The target, a transporter or one domain of it, had this sequence: MTEQNTNPLHGVTLEQILNTLVQHYEWSGLAERIDIRCFKSDPSIKSSLTFLRKTPWAREKVEKLYVKLMRTKRPL

The starting binder was an antibody Fv: VH: QITLKESGPTLVKPTQTLTLTCTFSGFSLSTIGIEVSWIRQPPGKALEWLALIDWDDNKVNNPSLKSRLTVTKDTSKNQVVLTMTNMDPVDTATYYCARSTDIVDFEYWGQGTLVTVSS VL: DIQMTQSPSSLSTSVGDRVTITCRASQGISNFFAWYQQKPGKAPKLLIYEASTLQSGVASRFSGSGSGTDFTFTISSLQPEDVATYFCQQDLGLPLTFGQGTKLEIK

Modelled complex:
Amino acid sequence: MTEQNTNPLHGVTLEQILNTLVQHYEWSGLAERIDIRCFKSDPSIKSSLTFLRKTPWAREKVEKLYVKLMRTKRPL
Amino acid sequence: QITLKESGPTLVKPTQTLTLTCTFSGFSLSTIGIEVSWIRQPPGKALEWLALIDWDDNKVNNPSLKSRLTVTKDTSKNQVVLTMTNMDPVDTATYYCARSTDIVDFEYWGQGTLVTVSS
Amino acid sequence: DIQMTQSPSSLSTSVGDRVTITCRASQGISNFFAWYQQKPGKAPKLLIYEASTLQSGVASRFSGSGSGTDFTFTISSLQPEDVATYFCQQDLGLPLTFGQGTKLEIK
């Protein structure tokens, strides 16, 4: 019974979030929206996950971008 | 210079269909992350979000009105169009179009157009 | 739908006074939250987004705070040009929803 769950982040890992954002915006689009070095210099899923897991303010910006993308989007 | 402007009839009769056009300049609705919404405000009352259309052609209507609303875009004309069926006097309001992005809320608004629904 | 409840509904105070307006969301919305100013006959003007980020070109006397369900808007020193209605807005979920507004007047 999850009828009150309107949060797109529920049940979604940070890795899944990042993969979705990179697929849609590409690394350059992410770098334009969230100013962190790991999106600009030799970006990768692994290095970005390591940074985001240690950096709550950056993770919050990434999660917000994902919520805004997903609330209007259908599954691919 | 980002601008938006609403146009359409200012007086409609009950049961008629309202069509409003938002004409904008200074941005393209094909730019990733851009959304245009329709928002109305009855005199002296709160803002009510009606619908949006985004750069990826996703369309979402307010569930309370969804069967009455259609939103479309014409990127080549820099226009978004709202159609609202079966108008009623309670729908009398100022209608705005407004732009938001995946980062910033409604930073740019049209001046609004008052639509009066009366016999 | 996420309900946004503002308090107070109206406020009358003096130039130079500190003004505080509150807004409560019916469920947690993190910082998916904005404040708007609206003067009679005009479209709303965005003042603050992400609960506390001041929009470009907005005077520094305006500030916002809060996260989750409880949000506060502050004018540190009221100016005559600040007479307006102020609205809160959540942007976590669709439909986007606004508070009913707080009418601010100078006595």
């Amino acid at each position: 019974m999850t009828e009150q769950n309107t949060n797109p982040l529920h049940g979604v890992t940070l890795e899944q979030i990042l993969n979705t954002l990179v697929q849609h915006y590409e690394w350059s689009g992410l770098a334009e929206r969230i100013d962190i070095r790991c999106f600009k210099s030799d970006p990768s899923i692994k290095s970005s996950l390591t940074f985001l897991r240690k950096t709550p303010w950056a993770r919050e910006k990434v999660e917000k971008l994902y919520v805004k993308l997903m609330r209007t989007k259908r599954p691919l | 210079q980002i601008t938006l402007k609403e146009s359409g009839p200012t007086l409609v009769k009950p049961t008629q269909t309202l069509t409003l056009t938002c004409t904008f300049s200074g941005f393209s609705l094909s730019t990733i992350g851009i959304e245009v919404s329709w928002i109305r405000q009855p005199p002296g009352k709160a803002l009510e979000w009606l619908a949006l259309i985004d750069w990826d052609d996703n369309k979402v209507n307010n569930p309370s009105l969804k069967s009455r609303l259609t939103v479309t875009k014409d990127t080549s004309k820099n226009q978004v169009v709202l159609t609202m069926t079966n108008m009623d006097p309670v729908d009398t309001a100022t209608y705005y179009c407004a732009r938001s992005t995946d980062i910033v809320d409604f930073e740019y608004w049209g001046q609004g157009t008052l639509v009066t629904v009366s016999s | 739908d996420i309900q946004m409840t503002q308090s107070p509904s109206s406020l009358s105070t003096s130039v130079g006074d500190r003004v505080t307006i509150t807004c409560r969301a019916s469920q947690g919305i993190s910082n998916f939250f904005a404040w708007y100013q609206q003067k009679p006959g005009k479209a709303p003007k965005l003042l603050i987004y992400e609960a506390s980020t001041l929009q470009s070109g907005v005077a520094s006397r305006f500030s916002g705070s809060g996260s989750g369900t409880d949000f506060t808007f502050t004018i540190s020193s009221l100016q005559p040009e600040d007479v307006a209605t102020y609205f809160c807005q959540q942007d976590l979920g669709l439909p986007l929803t606004f508070g009913q507004g707080t009418k601010l007047e100078i006595k």

The site was mostly helical and rich in positive charge, with Arg33, Lys64, Lys68, Arg71 and Lys73 lying among His24, Tyr25, Leu65, Val67, Leu69 and Thr72. Binder residues are marked HC (heavy chain) or LC (light chain), while unmarked residues belong to the target. Numbering is sequential along each chain and follows no antibody scheme. All structures and changes in binding were computed, and none was checked by experiment.

## Trial 1: HC CDR2 and CDR3

HC Asn58Met, HC Val60Ile, HC Asp102Gln and HC Asp105Gly together sent computed binding sharply down. No reliable pose emerged, so the new contacts were unknown. Previously, HC Asp102 had formed a salt bridge with Arg33 and a hydrogen bond with Tyr25, and HC Asp105 had paired with Lys68. Removing negative charge opposite Arg33 was one plausible cost. The starting design remained the template, the best design so far and the basis for further edits.

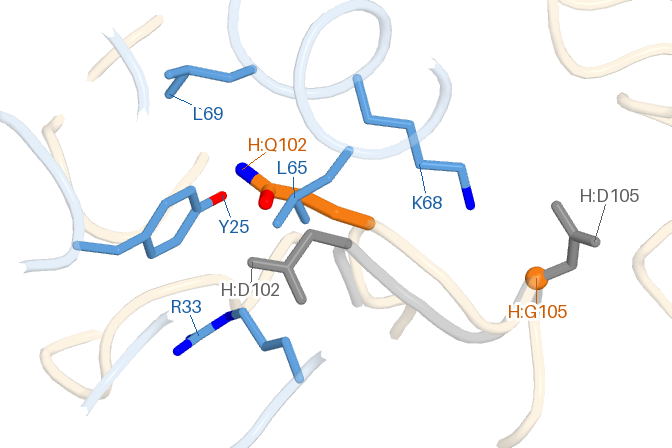
HC Asp102Gln and HC Asp105Gly are overlaid on the earlier pose near Tyr25, Arg33 and Lys68, with old side chains gray, new ones orange and target residues blue. Only one of the repeated predictions is pictured each time, with dashes for its possible hydrogen bonds; only those that persist from model to model count as bonds in the text.

## Trial 2: HC CDR1 and LC CDR3

With HC Ile32Arg, LC Asp91Leu, LC Gly93Ala and LC Leu94Asp, computed binding went down. HC Arg32 still lay against Tyr25 and gained hydrogen bonding to His24, but brought positive charge close to Arg33. LC Leu91 gave up the salt bridge to Lys68. These costs may have outweighed the new bridge between LC Asp94 and Arg71.

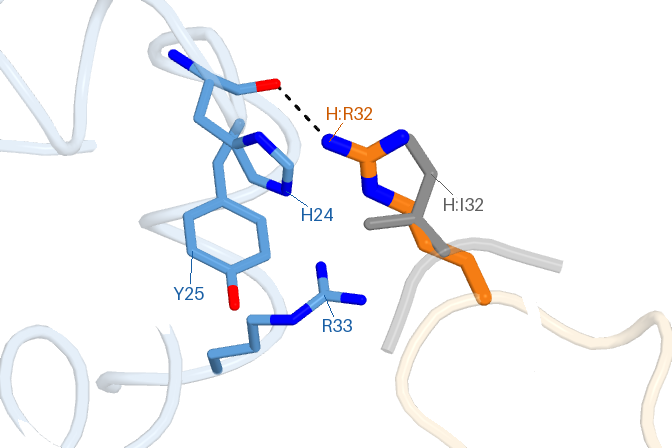
HC Ile32Arg is shown with His24, Tyr25 and Arg33.

## Trial 3: Edits in four loops

Combining HC Asn58Gln, HC Asp102Tyr, LC Phe32Glu and LC Leu92Trp drove computed binding far down. The edits removed both the acid facing Arg33 and the aromatic ring resting on Lys64 and Val67. Either loss could have mattered, but the complex was too uncertain to interpret.

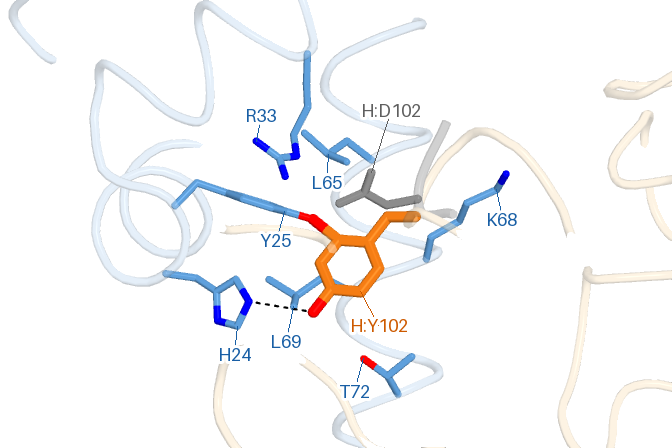
HC Asp102Tyr appears with Tyr25, Arg33 and Leu65.

## Trial 4: Both CDR1 loops and LC CDR3

After HC Ile32Val, LC Phe32Ser, LC Leu92Phe and LC Gly93Asp, computed binding went down. HC Val32 preserved the isoleucine's contacts, whereas LC Ser32 only grazed Lys64, where phenylalanine had covered both Lys64 and Val67. The two LC CDR3 positions stayed peripheral, and HC Asp105 lost its bridge to Lys68. The missing aromatic packing seemed the likeliest cause.

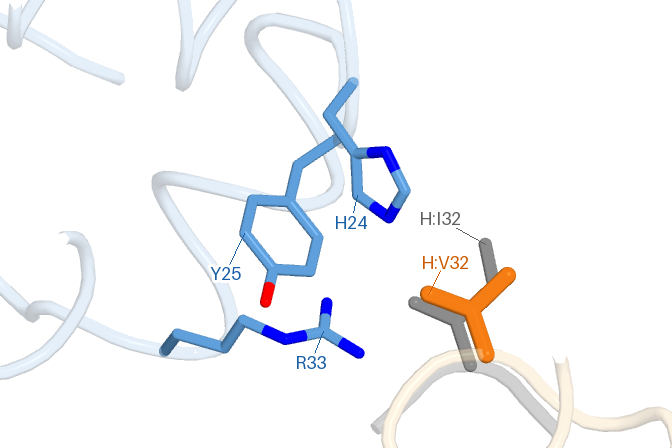
HC Ile32Val is drawn beside His24, Tyr25 and Arg33.

## Trial 5: HC CDR1 and both CDR3 loops

HC Ile32Phe, HC Asp102Arg, HC Val104Ala and LC Leu92Tyr took computed binding steeply down, leaving no dependable pose. An arginine replacing the partner of Arg33 would be expected to repel it. As in trials 1 and 3, a large drop accompanied the removal of HC Asp102, although other edits were present each time.

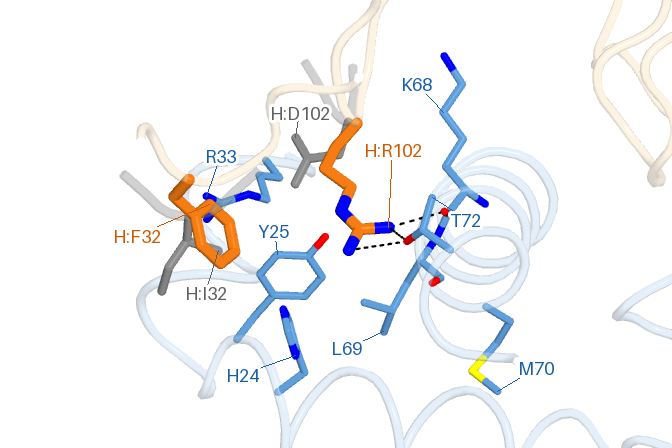
HC Asp102Arg and HC Ile32Phe are shown near His24, Tyr25 and Arg33.

## Trial 6: HC CDR2 and LC CDR3

With HC Asp54Ser, HC Asp56Glu, HC Asn58Asp and LC Gly93Gln, computed binding went up. The longer HC Glu56 kept the salt bridge to Lys73 and also reached His24. HC Asp58 added a hydrogen bond to Thr72, replacing the one lost at HC position 54, and gave Lys73 another acidic partner. LC Gln93 hydrogen-bonded to Thr6. Elsewhere, HC Glu35 paired with Arg71, while HC Asp105 lost its bridge to Lys68. Better placement of the acids probably helped, and all four edits entered the template.

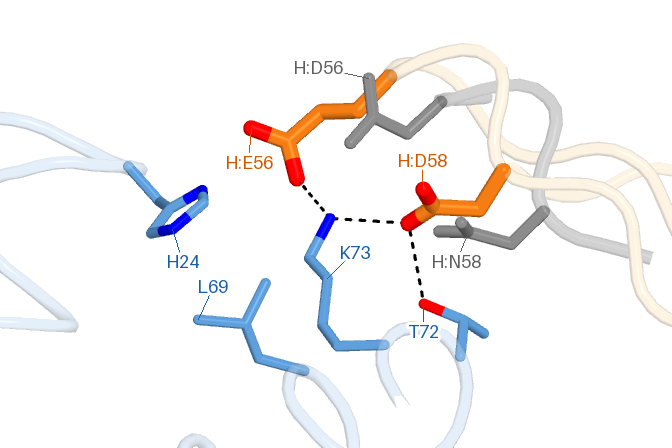
HC Asn58Asp and HC Asp56Glu appear with His24, Thr72 and Lys73.

## Trial 7: HC positions 33 and 103

HC Gly33Ala and HC Ile103Leu brought computed binding down relative to the new template. Alanine made only glancing contact, and leucine rested on Arg33 as isoleucine had. The cost may have been indirect: despite new contacts elsewhere, HC Ile32 lost its backbone hydrogen bond to Arg33, and HC Glu35 its bridge to Arg71.

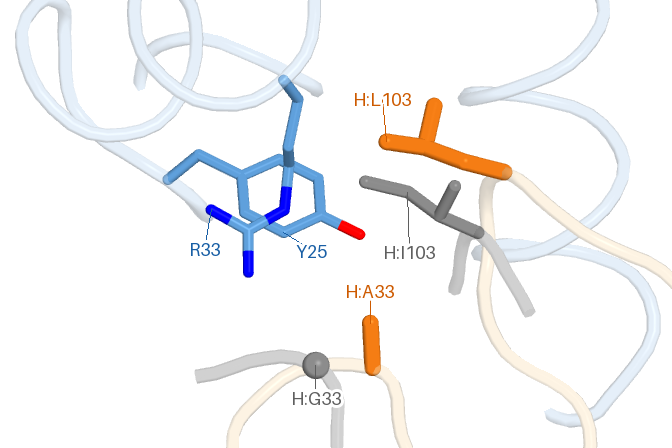
HC Ile103Leu and HC Gly33Ala are drawn with Tyr25 and Arg33.

## Trial 8: HC position 32

On its own, HC Ile32Glu sent computed binding down. Glutamate stayed against Tyr25 and formed a salt bridge with Arg33, but the backbone hydrogen bond to that arginine disappeared. So did the HC Glu35 bridge to Arg71 and the HC Glu56 hydrogen bond to His24. A complementary charge apparently did not repay the disturbance to existing contacts.

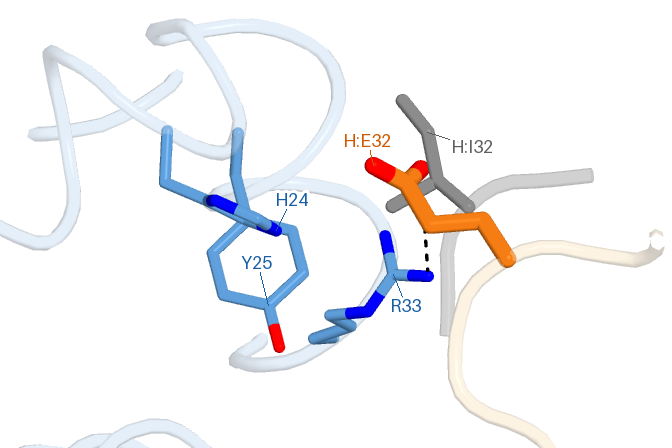
HC Ile32Glu is shown beside His24, Tyr25 and Arg33.

## Trial 9: HC position 56 and LC position 93

When HC Glu56Tyr was paired with LC Gln93Thr, computed binding went down. Tyrosine lay against His24 and Lys73 without the glutamate's hydrogen bond or salt bridge, and the shorter threonine no longer bonded to Thr6. Packing seemed a poor substitute for these polar contacts, though the pose also shifted.

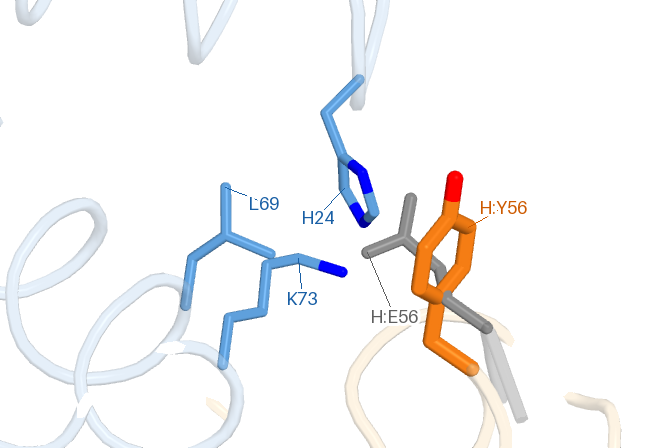
HC Glu56Tyr appears with His24, Leu69 and Lys73.

## Trial 10: HC position 105

The single edit HC Asp105Ser moved computed binding up and was carried forward. In the template the aspartate only brushed Lys68, and serine made no lasting target contact. The contacts therefore did not explain the gain.

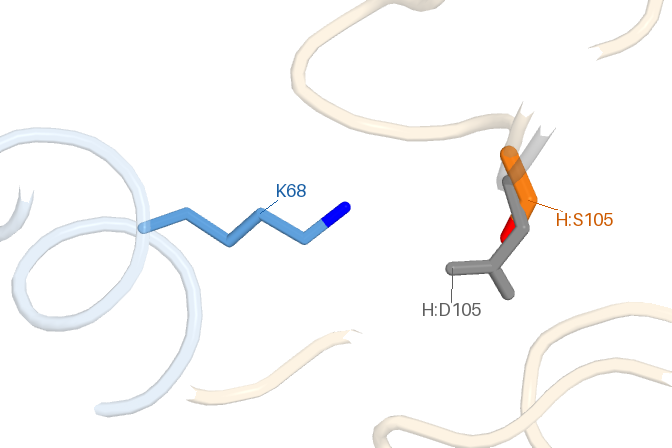
HC Asp105Ser is drawn with Lys68.

## Trial 11: HC position 58

With the reversion HC Asp58Asn, computed binding went down. Asparagine still rested on Thr72 but lost the hydrogen bond to it and the salt bridge to Lys73, while nearby HC Glu56 let go of His24. Because aspartate and asparagine are almost the same size, this isolated edit pointed to the value of the carboxylate.

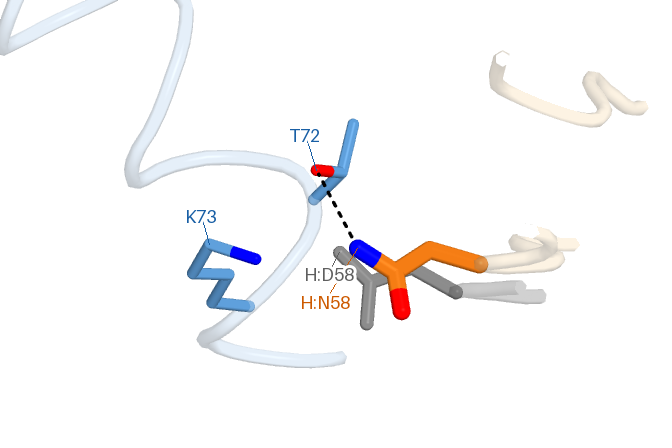
HC Asp58Asn is shown with Thr72 and Lys73.

## Trial 12: Charges on both chains

HC Glu56Gln, HC Asp58Asn, HC Glu107Ala and LC Asn31Asp together brought computed binding down. The two new amides made hydrogen bonds, but neither could form a salt bridge with Lys73. HC position 107 had no stable contact before or after, and LC Asp31 gained a bridge to Lys64. Losing the charge pairing at Lys73 probably dominated.

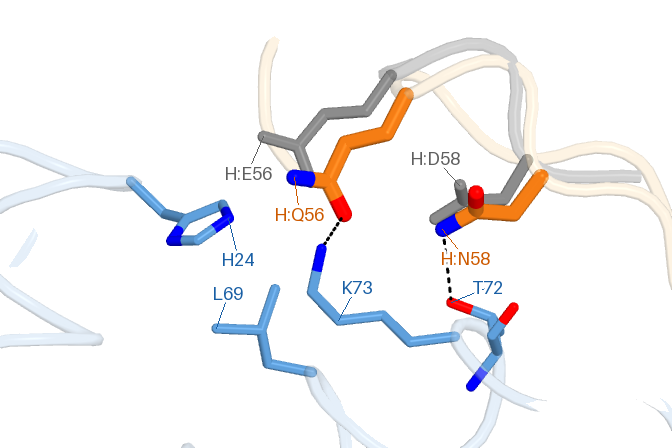
HC Glu56Gln and HC Asp58Asn appear near His24, Thr72 and Lys73.

## Trial 13: LC position 55

LC Gln55His left computed binding essentially unchanged and was not kept. Neither side chain engaged the target consistently, and a new backbone hydrogen bond between LC Leu92 and Arg71 brought no evident benefit.

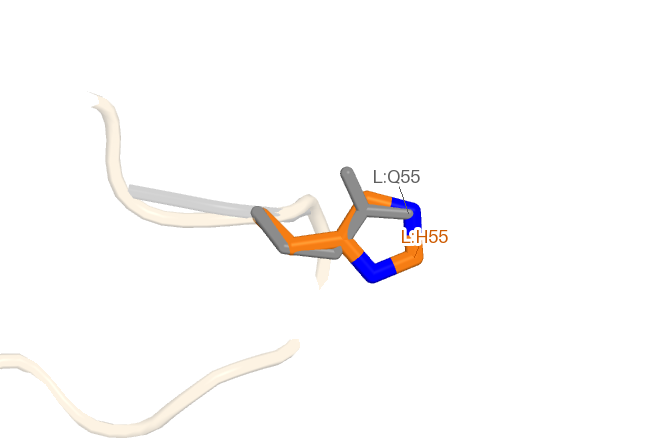
LC Gln55His is shown with no target residue close enough to draw.

## Trial 14: HC position 36

After HC Val36Leu, computed binding held about level, and the template stood. Neither valine nor the larger leucine made a persistent contact with the target.

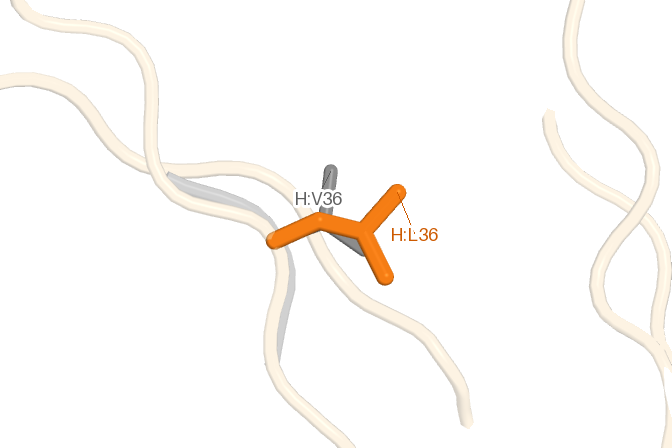
HC Val36Leu appears without any nearby target residue.

## Trial 15: HC position 101 and LC position 31

HC Thr101Val and LC Asn31Asp sent computed binding up, and both were kept. LC Asp31 turned a hydrogen bond with Lys64 into a salt bridge, despite lying near the like charge of Glu60, and LC Glu50 also paired with that lysine. HC Val101 lost the threonine's faint contact with Lys68, but HC Ile103 gained a backbone hydrogen bond there. Closer engagement of both lysines may have outweighed some lost packing on Tyr25 and Arg33, although neither edit was tested alone.

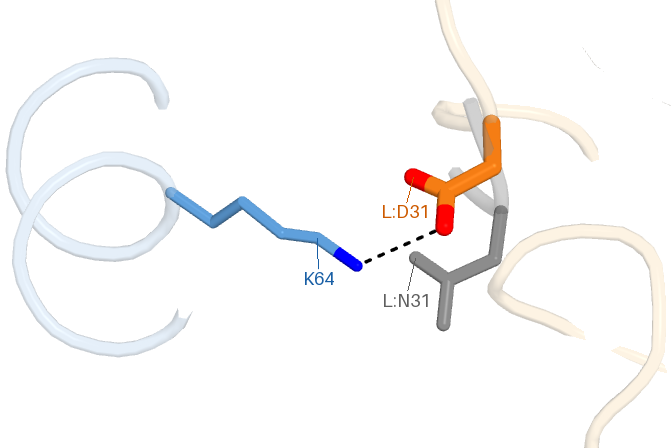
LC Asn31Asp is drawn with Lys64.

## The final design and the target's preferences

The template left by trial 15 was the best design overall: VH: QITLKESGPTLVKPTQTLTLTCTFSGFSLSTIGIEVSWIRQPPGKALEWLALISWEDDKVNNPSLKSRLTVTKDTSKNQVVLTMTNMDPVDTATYYCARSVDIVSFEYWGQGTLVTVSS VL: DIQMTQSPSSLSTSVGDRVTITCRASQGISDFFAWYQQKPGKAPKLLIYEASTLQSGVASRFSGSGSGTDFTFTISSLQPEDVATYFCQQDLQLPLTFGQGTKLEIK

It carried HC Asp54Ser, HC Asp56Glu, HC Asn58Asp, HC Thr101Val, HC Asp105Ser, LC Asn31Asp and LC Gly93Gln. Its computed binding was far above that of the starting design, and its interface was predicted with confidence.

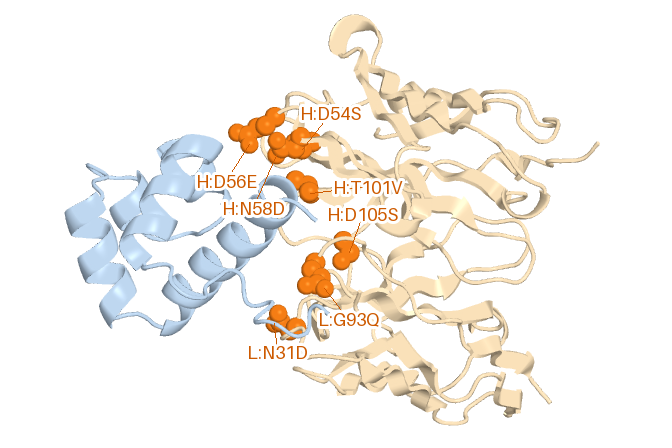
The final complex is shown with the target pale blue, the binder pale orange and the side chains that differ from the start as orange spheres.

The predictions favored acids placed precisely against the target's basic residues: HC Glu56 and HC Asp58 at Lys73, HC Asp102 at Arg33, LC Asp31 and LC Glu50 at Lys64, LC Asp91 at Lys68 and Arg71, and HC Glu35 at Arg71. Of these, only HC Asp58 was tested by a single edit. The favored designs also retained hydrophobic packing, with HC Ile32 on Tyr25, HC Trp55 on Leu69, LC Phe32 on Lys64 and Val67, and LC Leu94 on Arg71.

More negative charge was not always preferred, since isoleucine outperformed glutamate at HC position 32 and serine outperformed aspartate at HC position 105. Largely on the evidence of combined edits, the predictions argued against replacing HC Asp102, neutralizing the partners of Lys73, placing positive charge beside Arg33, or removing the aromatic ring of LC Phe32.